Student: The target is a Bacillus adhesin with a single tyrosine, on a strand in the site that a nanobody covers. Here are the sequences, numbered straight along each chain without an antibody scheme.

Target: MVITESAKQMLTRIIKEQNADGIRFYFAGQGCCGPQLGITLDAPEADDEIKVINGIQVAFDKRILNMTTDVTLDQQGGQLALLGGGDNGCC

Starting nanobody: EVQLVESGGGLVQAGGSLRLFCAASGFKVQYFRMAWLRQAPGKRREWVALIDLALNTQYADSVKDRFTISRDNAKNTVSLQMNSLKPEDTAIYFCARIKRDRPDLWGQGTQVTVSS

Predicted starting complex, target first:
Amino acid sequence: MVITESAKQMLTRIIKEQNADGIRFYFAGQGCCGPQLGITLDAPEADDEIKVINGIQVAFDKRILNMTTDVTLDQQGGQLALLGGGDNGCC
Amino acid sequence: EVQLVESGGGLVQAGGSLRLFCAASGFKVQYFRMAWLRQAPGKRREWVALIDLALNTQYADSVKDRFTISRDNAKNTVSLQMNSLKPEDTAIYFCARIKRDRPDLWGQGTQVTVSS
Repeated sequence: MVITESAKQMLTRIIKEQNADGIRFYFAGQGCCGPQLGITLDAPEADDEIKVINGIQVAFDKRILNMTTDVTLDQQGGQLALLGGGDNGCC
Repeated sequence: EVQLVESGGGLVQAGGSLRLFCAASGFKVQYFRMAWLRQAPGKRREWVALIDLALNTQYADSVKDRFTISRDNAKNTVSLQMNSLKPEDTAIYFCARIKRDRPDLWGQGTQVTVSS
């Protein structure tokens, strides 16, 4: 997965402000076009896979780790945006 | 001090629309997974909708395509647009902040009553 420089700058600020360790990707449920991913600032769970991506600590639920390879985390207009793994409207 | 306050509930006829608001203080809603839940008389509290940091949303099947959760970072609010309301949507609606897949902060709730 990719974290853009603009997203890194925003995440670095948020992580420090919230006294978090990083971000966590979770399984957000089965969408009509396949599994969906979500993001929180929650601490890693015991069974998470932890990686450092562009200087950001990222915890992955092991069930969804292989789903994140094509995902880009970006920032658009001051809002985090998850691209590449998103909903394509097939419902 | 952290707080959630729901508003916008009321009486509406079946087929009508209503918009609920959740105002947060003491924290920024954009940094948390936020949810709406509801509890009808004599029933268990159930998930209605969730929204996360990157605006990913999830909905209960019973409200899918009728309800829309949204977030306004500038106003520090979360909203629930409810369309095509049915009598079975009658409930107290609660806004919640979610940590580790659990609500850790609740509002007092706002009553929604849908008449036939």

Tutor: Every structure and binding change here is computed, with no measurement to confirm it. Substitutions are always in the nanobody, and each design is built on and compared with the best design so far.

Student: In CDR2, A54 rests against target L80 and L82, and L55 against target Q79. Does A54G+L55F improve predicted binding?

Tutor: No, it declines sharply, and no reliable complex emerges. Glycine removes a methyl group from two leucines, which may hurt, though the bulky phenylalanine could also be responsible.

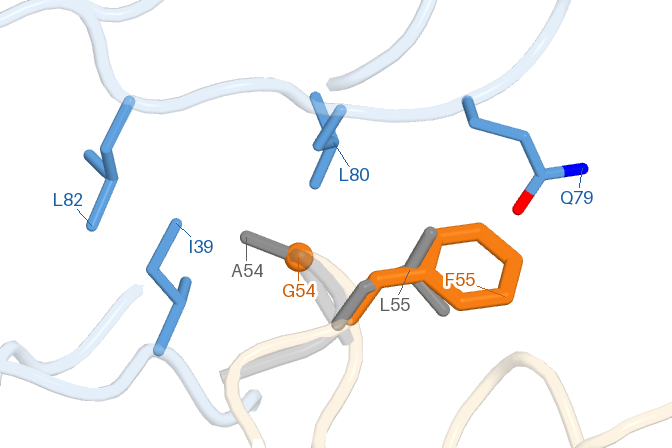
A54G+L55F near target Q79, L80 and L82, with old side chains gray, new ones orange and target residues blue. Throughout, dashed lines are the polar contacts of just the one model drawn; the text counts only contacts that most of the models share.

Student: Q58, also in CDR2, touches target A28 and hydrogen-bonds to its backbone. What is expected of L55H+Q58W?

Tutor: Probably diminished binding. The placement is uncertain, so neither ring can be singled out.

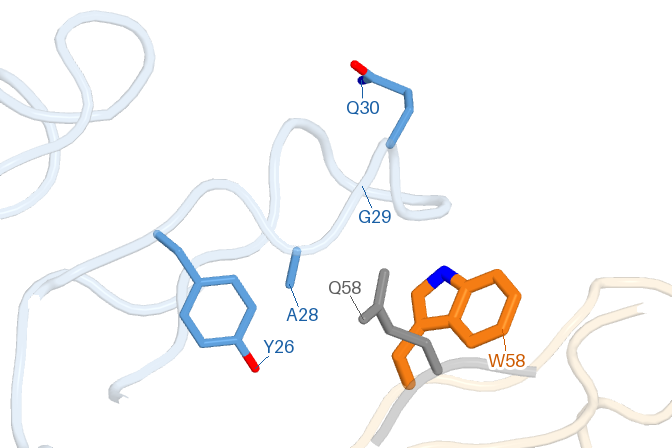
Q58W near target Y26, A28 and G29.

Student: CDR2's D52 hydrogen-bonds to target Y26 and the I39 backbone. L53 lies against target T40 and L41, its backbone bonding to Q79. True or false: D52V+L53I strengthens predicted binding.

Tutor: False; it gets much weaker, with no dependable pose. Valine cannot make aspartate's side-chain hydrogen bonds, a plausible cost.

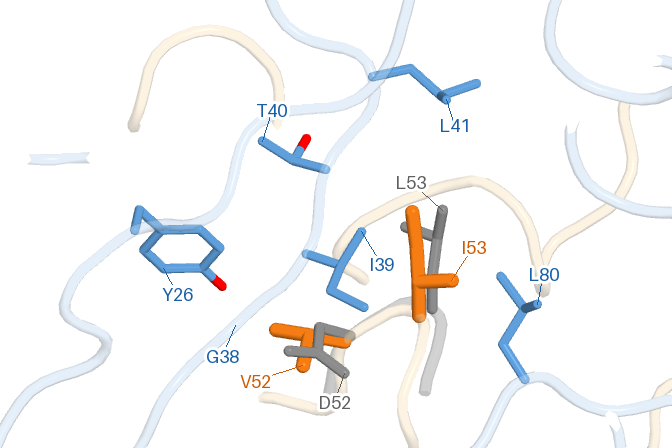
D52V+L53I near target Y26, I39, T40 and L41.

Student: Is L53I+L55Q, replacing the leucines beside target L41 and Q79, tolerated without predicted affinity loss?

Tutor: No, affinity is lost. I53 contacts target I39, T40, L41 and L80, and Q55 hydrogen-bonds to Q79. However, Q79 loses its bonds to the binder's position 53 backbone and framework R71, perhaps a poor trade.

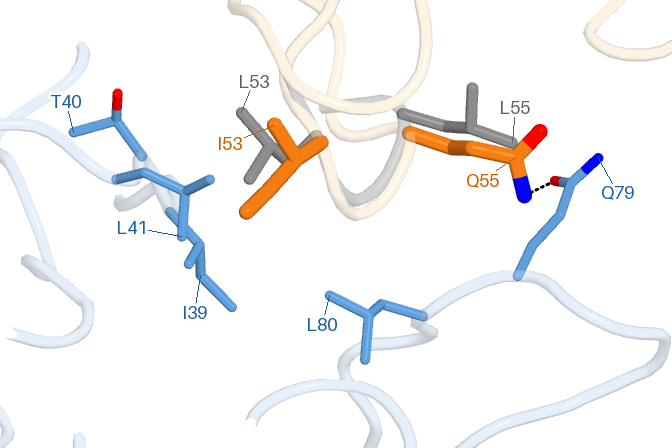
L53I+L55Q near target I39, L41, Q79 and L80.

Student: Is D52W+L53F, at the positions facing target Y26 and T40, predicted to bind more strongly?

Tutor: No, far more weakly, and it finds no convincing placement. Two large rings may crowd the strand while sacrificing aspartate's bonds.

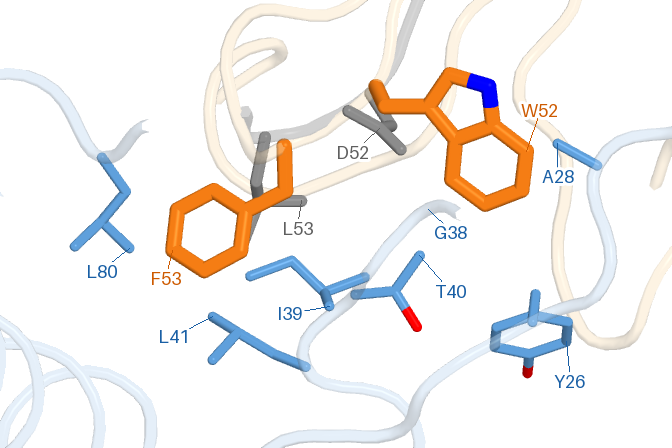
D52W+L53F near target Y26, I39, T40 and L41.

Student: In CDR3, K99 grazes target D42, while R100 bonds to D42 through its backbone and forms a salt bridge with E45. Does K99W+R100Q improve predicted binding?

Tutor: Yes, and it becomes the best design so far. W99 rests on target L41. Q100 gives up the salt bridge but keeps the D42 bond and adds one to the A43 backbone. Binder R33 and D101 also engage D42, so a closer fit along this loop may explain the gain.

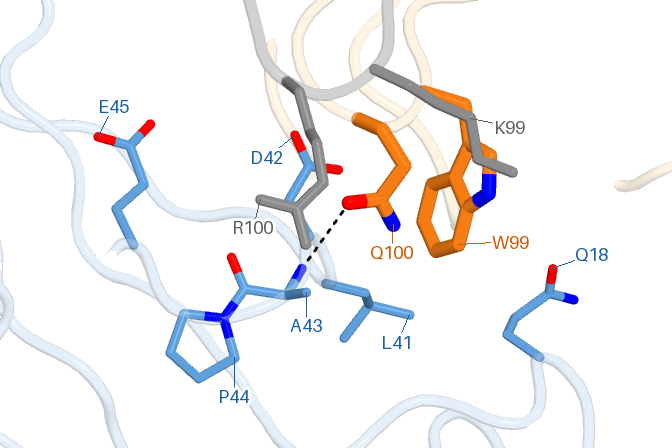
K99W+R100Q near target L41, D42, A43 and E45.

Student: W99 now touches target L41. D101 bonds to target D42 through its backbone, but its charge sits near acidic D42 and E45. What is expected of W99K+D101G?

Tutor: Probably unchanged binding, so it is not kept. Both new residues only brush D42, and R33 loses its salt bridge. Relief of charge repulsion may offset the lost contacts.

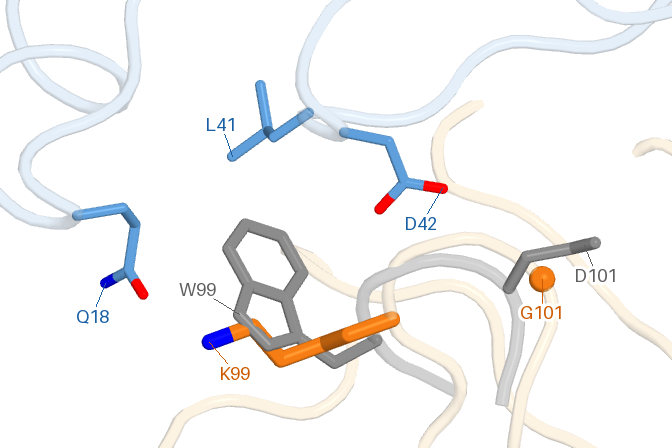
W99K+D101G near target L41 and D42.

Student: CDR1's R33 lies against target Y26 and T40 and pairs with D42, while Q100 holds D42 and A43. True or false: R33Y+Q100E strengthens predicted binding.

Tutor: False; it gets far weaker, without a trustworthy pose. Removing a positive charge and adding a negative one probably suits this acidic loop poorly.

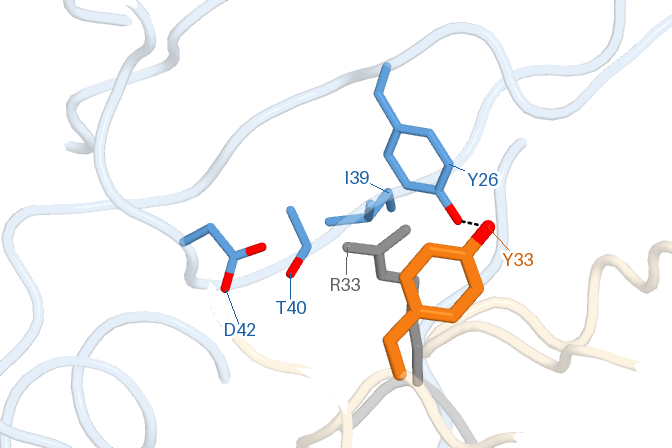
R33Y near target Y26, T40 and D42.

Student: Is R33Y+Q100K, at those same positions around target D42, tolerated without predicted affinity loss?

Tutor: No, the loss is large and the placement again uncertain. Either charge at position 100 gives the same result, casting suspicion on the shared R33Y, though both designs also remove Q100.

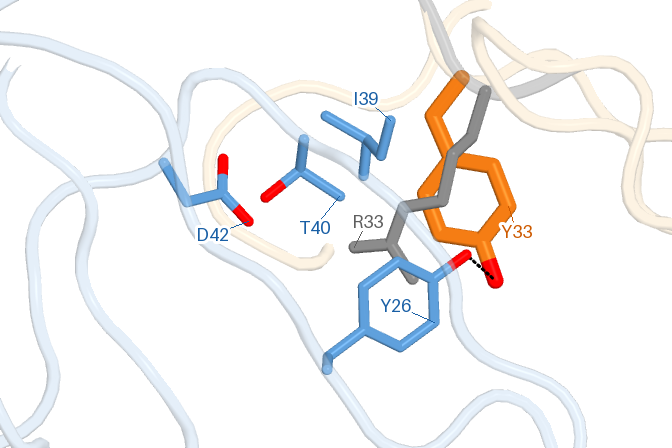
R33Y near target Y26, I39, T40 and D42.

Student: L53 and A54 together cover target T40, L41, L80 and L82. Is L53V+A54S predicted to bind more strongly?

Tutor: No, much more weakly, with no settled pose. A shorter side chain and a polar hydroxyl may cover this greasy patch badly.

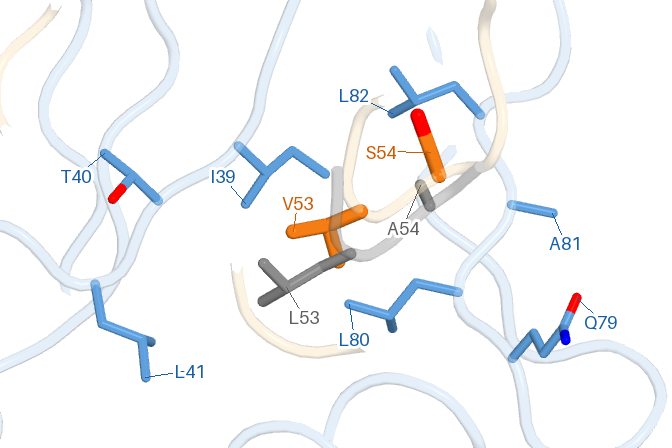
L53V+A54S near target T40, L41, L80 and L82.

Student: Q58 bonds to target A28, and W99 touches target L41. Does Q58E+W99K improve predicted binding?

Tutor: No, it declines sharply. E58 still touches A28 but cannot donate a hydrogen bond, K99 hardly reaches the target, and D101 loses its D42 bond. These losses may add up, though they don't clearly explain so large a drop.

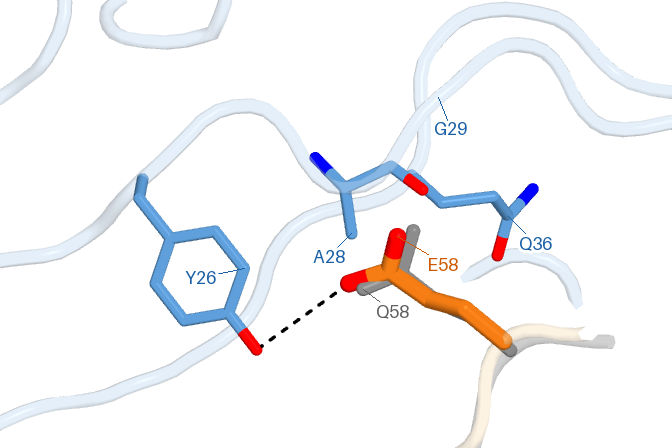
Q58E near target Y26, A28 and Q36.

Student: CDR2's N56 now only skims target L37, G38, I39 and L82, and D101 remains beside the acidic loop. What is expected of N56T+D101N?

Tutor: Probably improved binding, making this the best design so far. T56 nestles against target L37 and G38 and bonds to the L37 backbone. N101 keeps the backbone bond to D42 without the repelling charge. Either could help, and the gain comes despite Q58 losing its hydrogen bond.

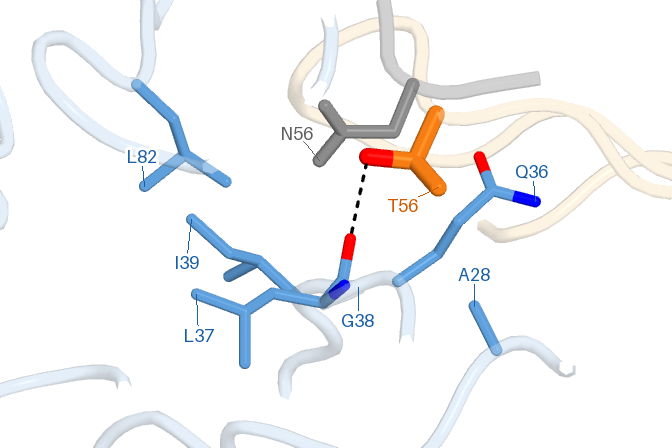
N56T near target L37, G38 and I39.

Student: R33 and D52 both touch target Y26, and bond to D42 and I39 respectively. True or false: R33N+D52H strengthens predicted binding.

Tutor: False; it gets much weaker, and no credible complex forms. Both replacements are polar, but they probably lack the reach or geometry of the originals.

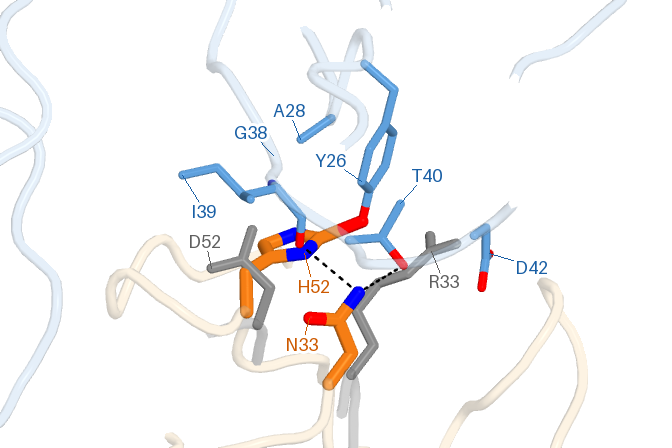
R33N+D52H near target Y26, I39 and D42.

Student: D52 bonds to target Y26 and I39, and A54 touches I39, L80 and L82. Is D52S+A54P tolerated without predicted affinity loss?

Tutor: No, affinity falls steeply and the pose is unresolved. Serine may be too short to bridge both partners, and proline may distort CDR2.

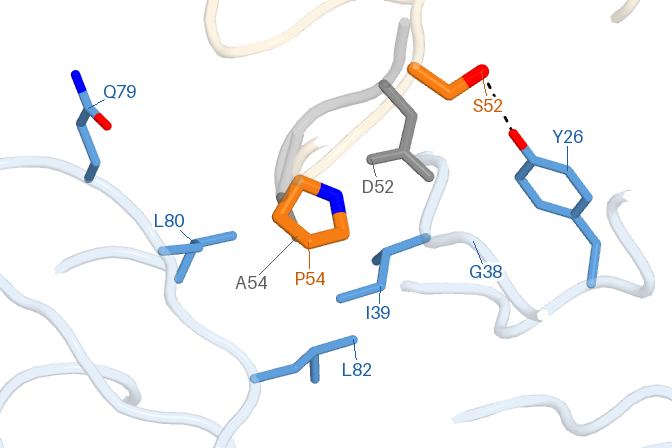
D52S+A54P near target Y26, I39, L80 and L82.

Student: Q58 now simply touches target A28, and N101's backbone bonds to target D42. Is Q58E+N101G predicted to bind more strongly?

Tutor: No, it appears comparable and is not kept. Both contacts survive, and binder T56 and T57 reach target Q36, while R33's salt bridge goes. Q58E may cost less here because its hydrogen bond is already gone, and a backbone bond needs no side chain.

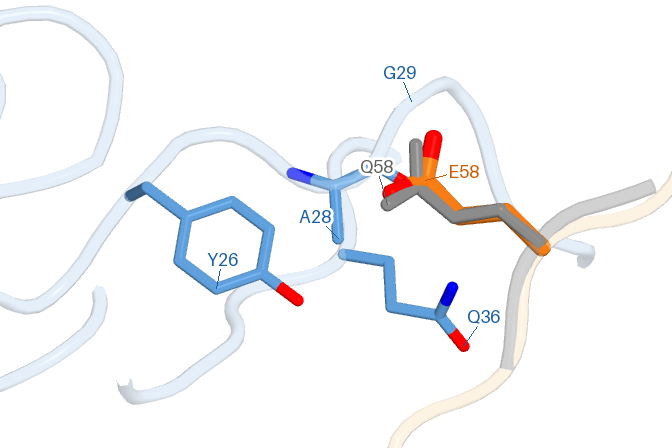
Q58E near target A28, G29 and Q36.

Student: CDR1's Y31 lies against I14 and Q18 on the target's helix, and R33 spans Y26 and D42. Does Y31I+R33S improve predicted binding?

Tutor: No, it declines. I31 keeps both helix contacts, but S33 loses Y26 and D42, and A54 slips off target L80. The shortened position 33 is the likelier cause.

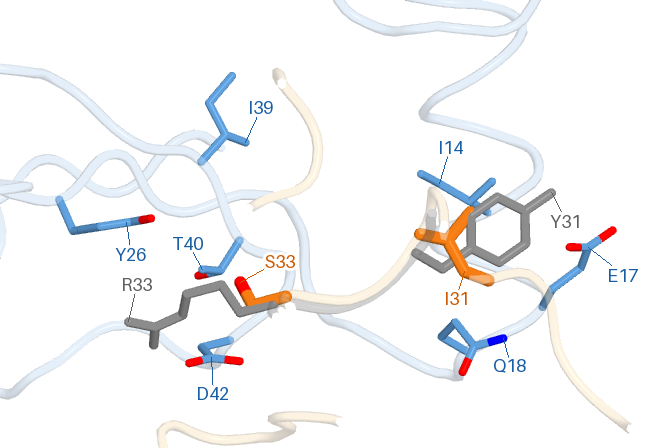
Y31I+R33S near target I14, Q18, Y26 and D42.

Student: Also in CDR1, K28 has no lasting target contact and Q30 just brushes target G78. What is expected of K28P+Q30M?

Tutor: Probably improved binding, so this is now the best design so far. M30 meets target M10, and Y31 settles against E17. The methionines' hydrophobic contact may help, and P28, still without steady contact, might stiffen the loop.

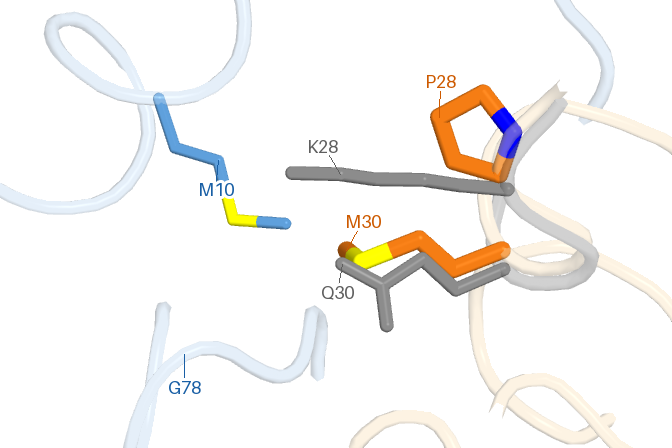
K28P+Q30M near target M10 and G78.

Student: CDR1's F32 touches target Q18, and R33 still holds Y26 and D42. True or false: F32W+R33M strengthens predicted binding.

Tutor: False; it gets weaker. W32 keeps Q18 and M33 keeps Y26, but the salt bridge disappears, as do M30's contact with target M10 and Y31's with E17. The missing charge or a shifted loop could be responsible.

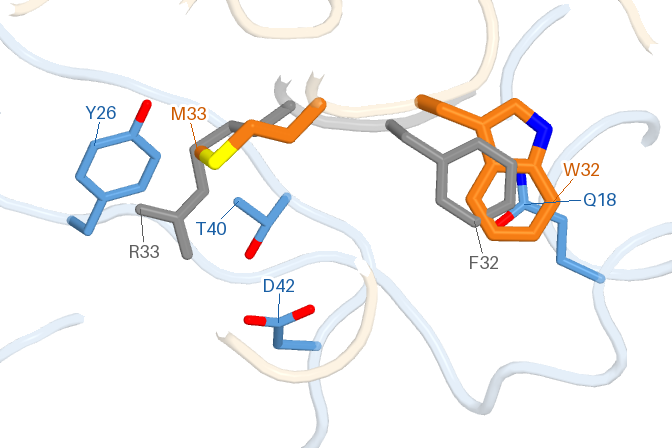
F32W+R33M near target Q18, Y26 and D42.

Student: Which design is best overall?

Tutor: The one carrying K28P+Q30M+N56T+K99W+R100Q+D101N. It is predicted to bind far better than the start, with a confidently modelled interface.

Final nanobody: EVQLVESGGGLVQAGGSLRLFCAASGFPVMYFRMAWLRQAPGKRREWVALIDLALTTQYADSVKDRFTISRDNAKNTVSLQMNSLKPEDTAIYFCARIWQNRPDLWGQGTQVTVSS

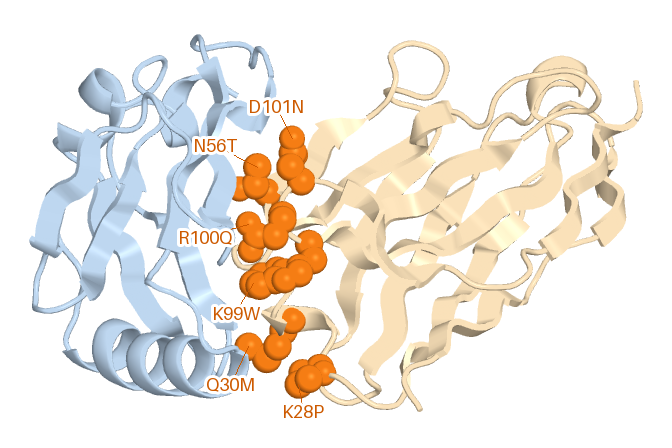
The final complex, with the target pale blue, the binder pale orange and side chains that differ from the start as orange spheres.

Student: So what does this target want from a binder?

Tutor: The predictions favor binder R33 and D52 around target Y26, with arginine reaching D42 and aspartate bonding to Y26 and the I39 backbone. They favor nonpolar L53 and small A54 over the patch formed by target I39, L41, L80 and L82. Beside these, T56 follows the target's L37 strand, and framework R71 and N73 bond to target Q79.

At the edges, they favor M30 and aromatic Y31 and F32 against the target's helix, and uncharged Q100 and N101 offering backbone bonds to target D42. W99 covers target L41 but appears dispensable in one pairing.

Avoid replacing binder positions 33 and 52 to 55, since every design that does so is predicted to bind worse, and be wary of acidic side chains near target D42 and E45. All substitutions come in pairs, so each individual preference remains an inference.